Shaping a Nanobody Against a Streptomyces LexA-Type Domain

The target is a LexA repressor DNA-binding domain-containing protein from an unclassified Streptomyces: MSADGPRYLTDRQEQIAKVIVEWTDLYGYPPTVREIGAAVGLRSPATVAHHLQIMESKGVLSRVPGRHRSYQVHRL

Our starting binder is a nanobody: QLQLVESGGGLVQAGGSLRLSCTASGSTYAMGWFRQGPGKEREFVAYISSDGTFTYYADSVKGRFTISRDNAKNTLYLQMNSLKSEDTAVYYCAAATRRYSGENVWGKGTRVTVSS

Modelled complex:
């Protein structure tokens, strides 16, 4: 079965969104780029950051530039 | 009100194993284990996602501890192998209760003592 619409996340991006939401709910603060990578099995921080940038451009999440723990996934 | 009840703590010799359980009174999202050793601040031990597909471990326990969950039983587990004296702590189960809220609950804890 295929996903519909131009705003769908890739499977990897869905995994990243899930980790950010659930980690934040459990810890009370969002994970760092490194922690996201470790949780989803991506070793390169640059690869994780690239996914986060795409997700941000799609409006799925936002961040405060310069802040370490500021990624917030928006309700869909 | 969601409640978490830990069990399985006790006295164990160094090098031994112990399995902790945490039963939730209802559905949960992300769950995790935290611990507080004597004279120390509470620290993160392990995290598991709501469907069990993603895990994350503190460096101090990686390779020795395994977190898992059985959602049909609303139960979280922590298998602790190769226990060391520094693992002595009260272990707390925690669970997120509502997505996007930051709402979570904690159990009362179960004591683990590792003797030499």

The site is mostly helical, with the target's charged K18, E22 and D25 among the more hydrophobic V19, V21, W23, L26 and Y27. Numbering runs sequentially along each chain, without an antibody scheme. Each round changes the incumbent, the best binder so far. All structures and outcomes here come from computation, and none from experiment.

Binder S50 hydrogen-bonds to target E22, and binder R99 forms a salt bridge with the same glutamate. If the incumbent acquires S50Y and R99K, which way does binding move? Probably nowhere: the prediction stays flat, and we keep the starting design. Y50 retains a backbone hydrogen bond to E22, while K99 gives up the salt bridge and rests against target V21. Binder Y29 and Y47 gain contacts with E22, which may compensate.

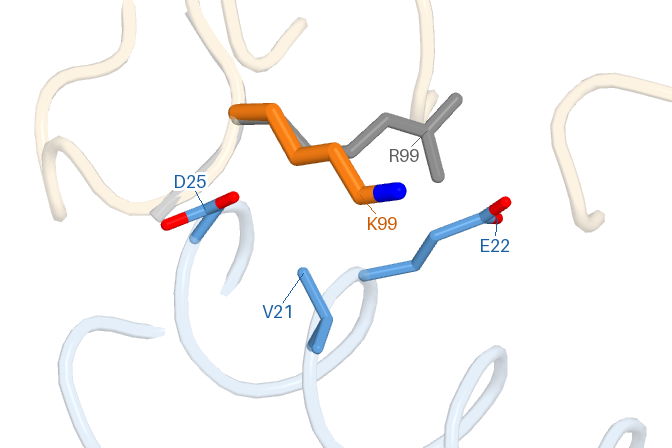
R99K is shown near target V21, E22 and D25, with the old side chain gray, the new one orange and target residues blue. Only one of the repeated predictions is pictured each time, with dashes for its possible hydrogen bonds; the text counts only contacts that most of the models share.

Binder F54 lies against target Q15, K18, V19 and V40. Does F54D undermine what the incumbent does well? No, it is predicted to keep pace, and the incumbent stays. The aspartate hydrogen-bonds to Q15, forms a salt bridge with K18 and still touches V19, so polar contacts seem to replace what the ring supplied.

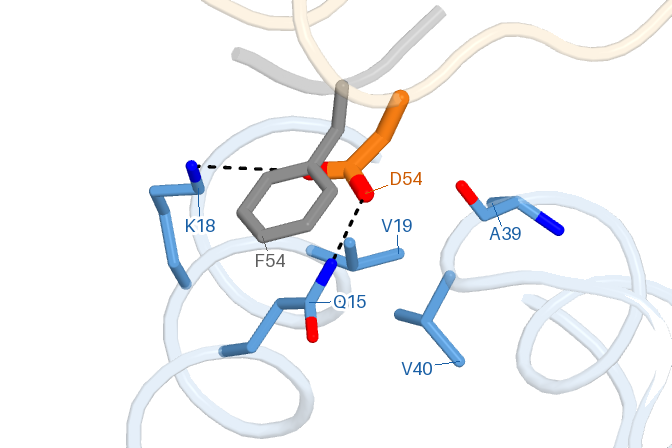
F54D is shown with target Q15, K18, V19 and V40.

Besides that F54 patch, binder R98 grazes target D25, and binder N104 hydrogen-bonds to the backbone of target D25 and L26. With F54L, R98S and N104D, would you expect a stronger or weaker binder? Much weaker, by prediction, so we discard it. No reliable bound arrangement emerges. Aspartate cannot donate hydrogen bonds as asparagine does, which might matter, but we cannot single out one change.

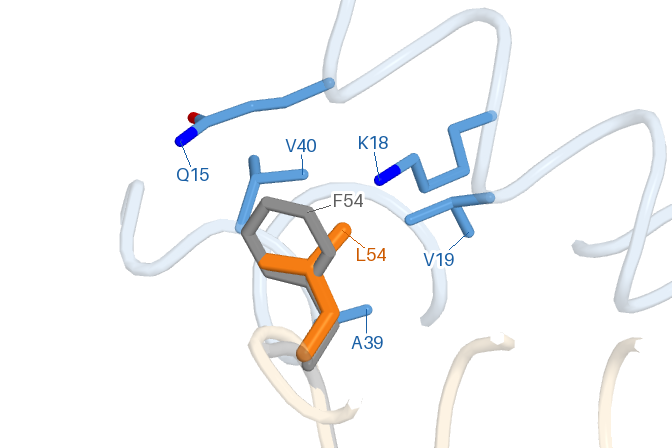
F54L appears beside target Q15, K18, V19 and V40.

What is the verdict on F54R alone, replacing the ring that meets target K18 and V19? Unfavorable: predicted binding weakens, and F54 stays. The nanobody cannot be placed with confidence, though a positive arginine beside the positive K18 is a plausible cause.

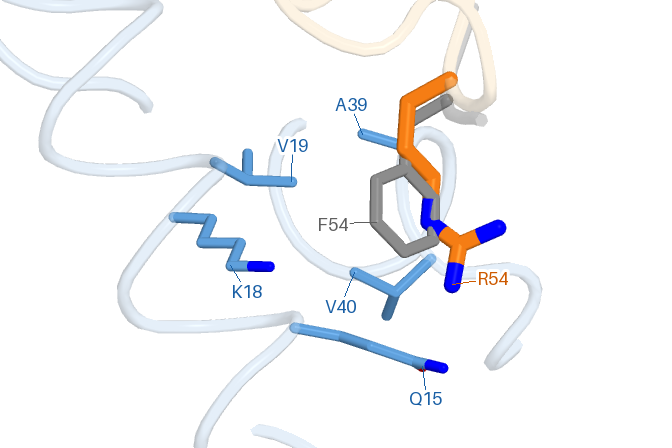
F54R is drawn with target Q15, K18, V19 and V40.

Binder S49 lightly brushes target K18 and E22, F54 covers the patch around target V19, and binder G102 makes a backbone hydrogen bond to target D25. Can we order S49G, F54R and G102I together without worrying about binding? No, it is expected to drop sharply, and we pass. There are no dependable contacts to read. F54R is already unfavorable alone, and isoleucine may also strain a loop suited to glycine.

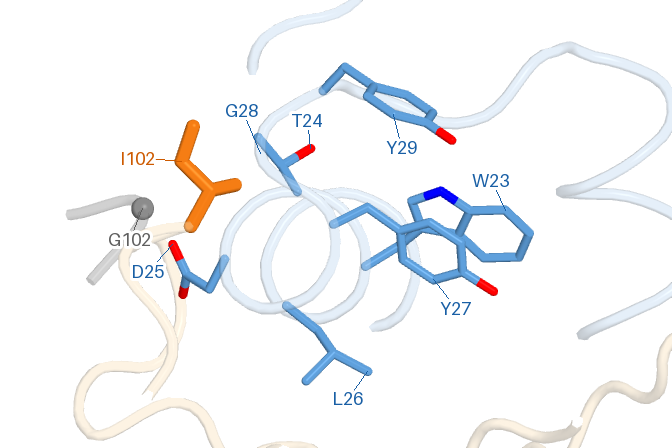
G102I, laid onto the earlier design's pose, is shown near target D25, L26 and Y27.

Binder Y100 leans on target V21, V73 and R75, and makes a backbone hydrogen bond to target D25. Which way would Y100H send binding? Downward, the prediction says, so tyrosine remains. The bound geometry is uncertain, but a smaller, more polar ring may cover that surface less well.

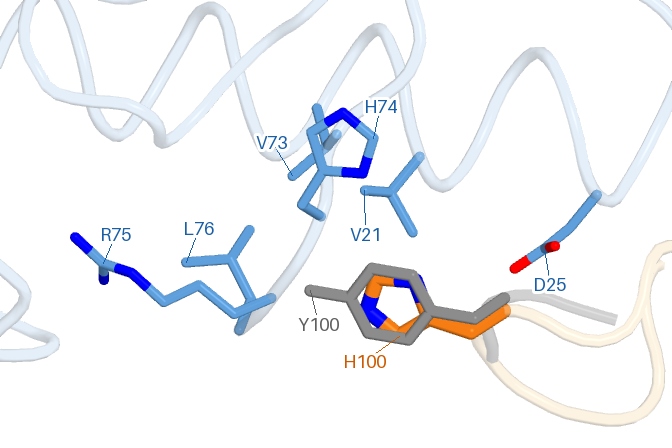
Y100H is shown among target V21, D25, V73 and R75.

Binder Y47 makes only glancing contact with target V19, E22, W23, L26 and Y27. Does Y47I undermine the incumbent? No, it builds on it: predicted binding improves, and this becomes the incumbent. I47 settles against L26, suggesting that a nonpolar side chain suits this spot. Elsewhere, binder S49 meets target E22 and binder T53 hydrogen-bonds to target K18, while F54 leaves target Q15 and binder S101 and G102 lose their bonds to target D25.

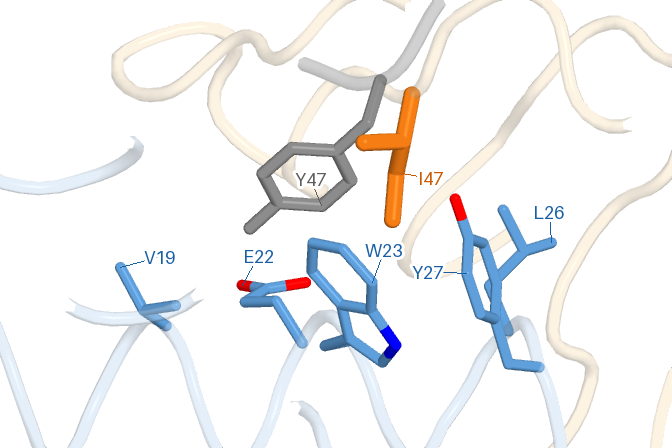
Y47I is drawn with target V19, E22, W23, L26 and Y27.

Binder I47 now touches target L26, and F54 sits on target V19 and A39. Would I47F with F54D give a stronger or weaker binder? Stronger, as computed, and both carry forward. F47 spreads across target E22, W23, L26 and Y27, while D54 hydrogen-bonds to target Q15 and pairs with K18. Binder S101 and G102 regain their bonds to D25. Broader packing and charge pairing may both contribute.

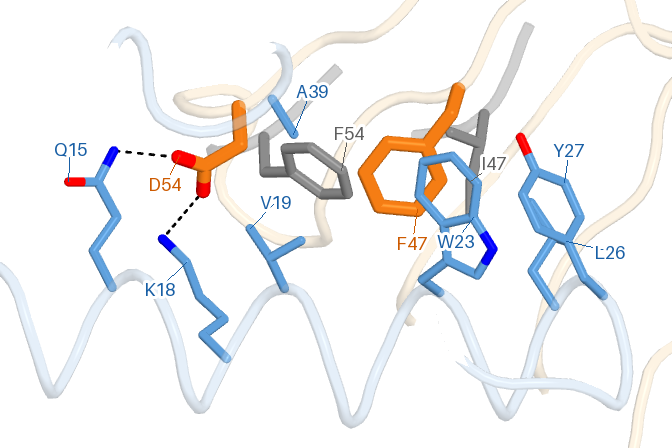
F54D and I47F appear with target Q15, K18, W23, L26 and Y27.

Binder Y56 rests on target W23, E35 and A38, while Y100 contacts target V21, R75 and D25. What is the verdict on Y56D with Y100V? Strongly unfavorable for predicted binding, so neither is kept. No trustworthy complex results. Removing the rings probably costs packing, and D56 may repel E35, but these effects cannot be separated.

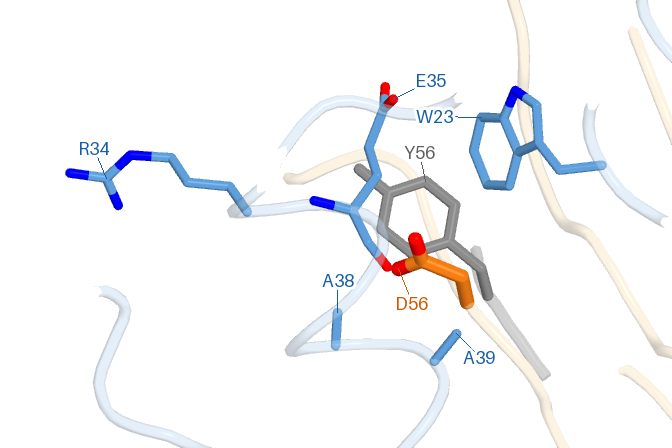
Y56D is shown beside target W23, R34, E35 and A38.

Binder T53 hydrogen-bonds to target K18, binder E103 scarcely reaches target D25, and binder N104 bonds to the target backbone at D25 and L26. Can we order T53D, E103S and N104S without fear of losing binding? Yes, it is predicted to improve, and all three join the incumbent. D53 only skims K18, but S103 makes a backbone-to-backbone hydrogen bond with D25, and S104 nestles against L26 while bonding to its backbone. Removing a negative charge near D25 may help the loop settle, though no change is isolated.

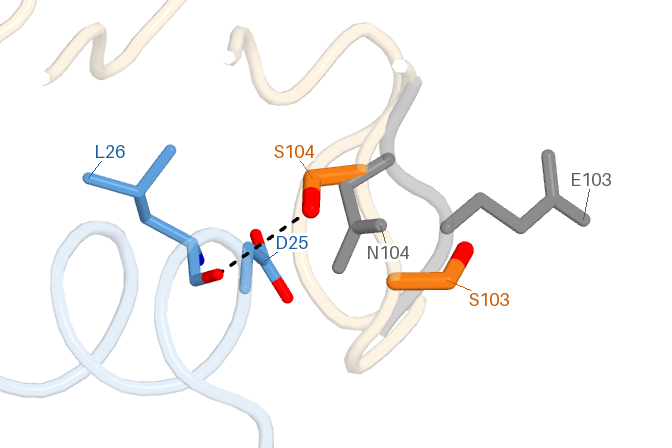
N104S and E103S are drawn with target D25 and L26.

Binder D54 engages target Q15, K18 and V19, while binder A94 just reaches target L26. Where does binding go with D54T and A94F? Steeply downward in the prediction, so the incumbent holds. T54 keeps the Q15 hydrogen bond and touches target A39, but the salt bridge is gone. F94 presses on L26, while binder S103 and S104 lose their hold on target D25 and L26. Either the lost charge or the added bulk could be responsible.

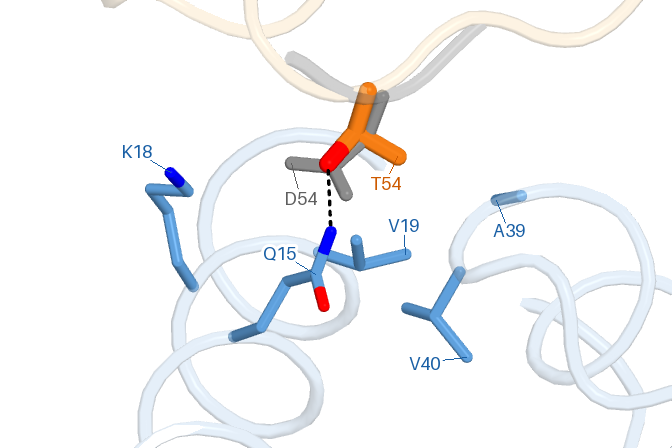
D54T is shown with target Q15, K18, V19 and A39.

Binder S50 hydrogen-bonds to target E22, and binder A95 has marginal contact with target L26. Do S50R and A95L undermine the incumbent? Yes, severely by prediction, and we drop them. Arginine near a glutamate sounds attractive, but no credible placement is found. Crowding by either larger side chain is only a guess.

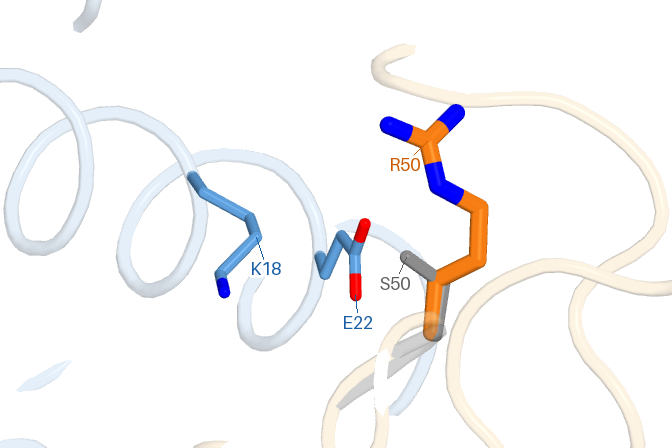
S50R, laid onto the earlier design's pose, appears near target K18 and E22.

Take A94Y alone, where the binder's alanine hardly meets target L26. Stronger or weaker? The computed binding is far weaker, so alanine stays. Y94 contacts L26, as do binder A30 and A96, yet binder S103 loses its backbone bond with target D25, and binder D51 loses its packing against target K18. As with A94F, a large ring here seems to unsettle the loop around S103.

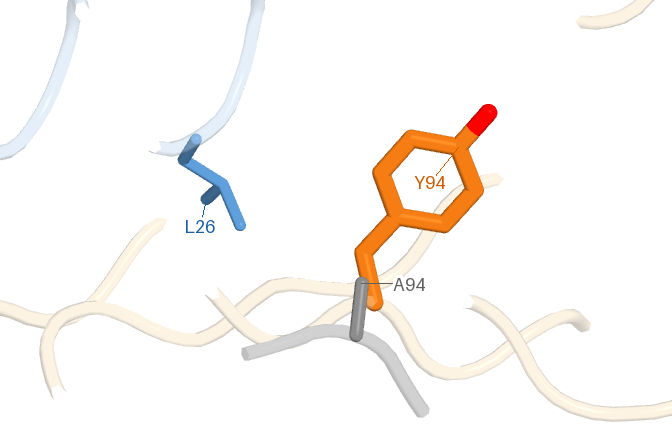
A94Y is drawn beside target L26.

Binder F47 spans target E22, W23, L26 and Y27, and D54 bonds with target Q15 and K18. What is the verdict on F47Y with D54L? Unfavorable: modelled binding weakens, and we keep neither. Y47 hydrogen-bonds to E22 but leaves W23 and Y27. L54 touches target Q15, K18 and V40 without the polar bonds. Either loss could explain the decline.

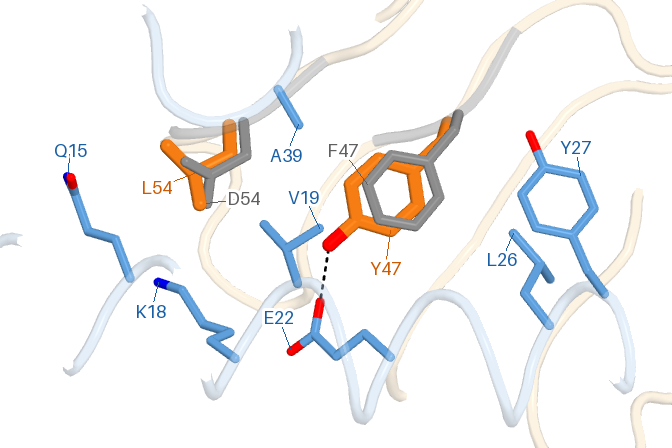
D54L and F47Y are shown with target Q15, K18, E22, L26 and Y27.

Binder Y29 grazes target E22, Y100 lies on target V21 and R75, and both Y100 and binder S101 make backbone hydrogen bonds to target D25. Can we safely order Y29N, Y100I and S101H? No, predicted binding falls a long way, and the incumbent stands. H101 hydrogen-bonds to D25, but N29 and I100 find no lasting contact. Binder R99 loses its salt bridge to E22, and S103 its bond to D25. The missing Y100 ring is a reasonable suspect, given Y100H, though the other changes may share the blame.

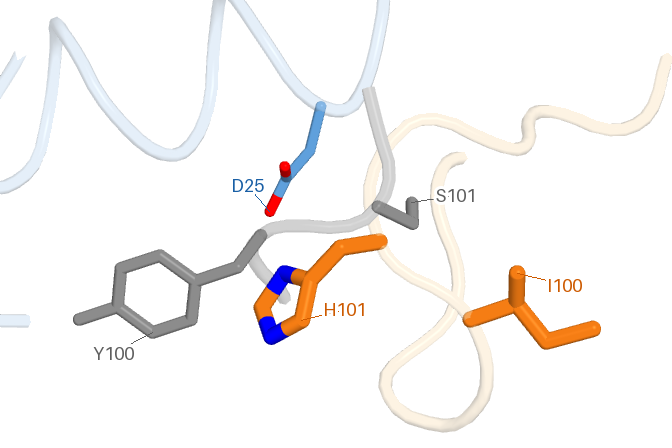
Y100I and S101H appear near target D25, with the old binder laid onto the new pose.

Binder S49 sits at the very edge of contact with target K18 and E22. Which way does S49Y move binding? Far downward, by prediction, so serine is retained. Without a dependable structure the contacts cannot explain it, but there may be no room for a ring.

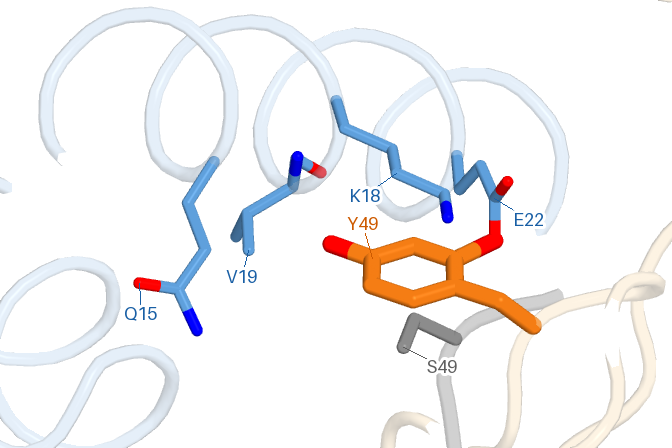
S49Y is drawn with target Q15, K18, V19 and E22.

F47Y by itself adds just a hydroxyl to the binder ring lying across target E22, W23, L26 and Y27. Does that undermine the incumbent? Yes, predicted binding is weaker, and F47 stays. Tyrosine keeps W23, L26 and Y27 but loses E22, suggesting that the hydroxyl fits awkwardly in this largely hydrophobic patch.

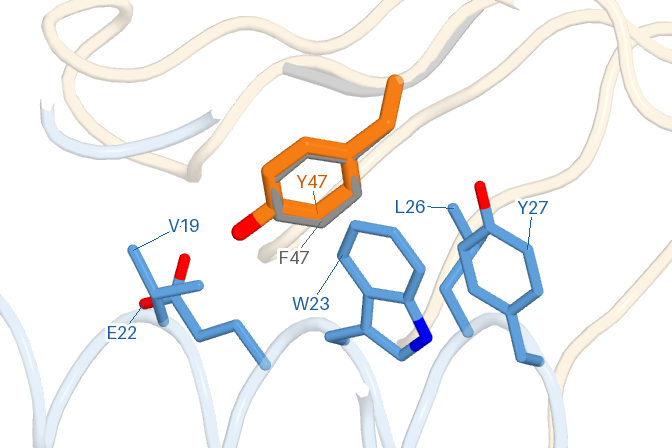
F47Y is shown among target V19, E22, W23, L26 and Y27.

The best design overall carries Y47F, T53D, F54D, E103S and N104S, and is predicted to bind far better than the start, with moderate confidence in its interface: QLQLVESGGGLVQAGGSLRLSCTASGSTYAMGWFRQGPGKEREFVAFISSDGDDTYYADSVKGRFTISRDNAKNTLYLQMNSLKSEDTAVYYCAAATRRYSGSSVWGKGTRVTVSS

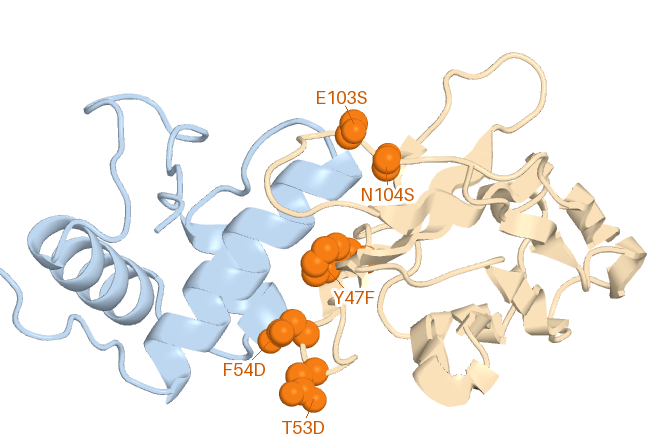
The whole final complex shows the target in pale blue and the binder in pale orange, with side chains that differ from the start as orange spheres.

So what does this target want from a binder? The predictions favor a nonpolar side chain at binder position 47, with phenylalanine covering target W23, L26 and Y27. They favor designs with aspartates at binder 51 and 54 facing target K18, although F54D alone is neutral. The favored design also holds target E22 through binder S50 and R99, keeps tyrosines at 56 and 100 for broad packing, and uses small residues at 101 to 104 to hydrogen-bond with target D25 and L26. Binder K62 remains near target R34, a possible repulsion that is untested.

The predictions argue against tyrosine at binder 47, arginine at 54, replacing Y100, and large rings at 49 or 94. An added contact appears to be a poor trade when it disturbs the loop's backbone bonds to target D25.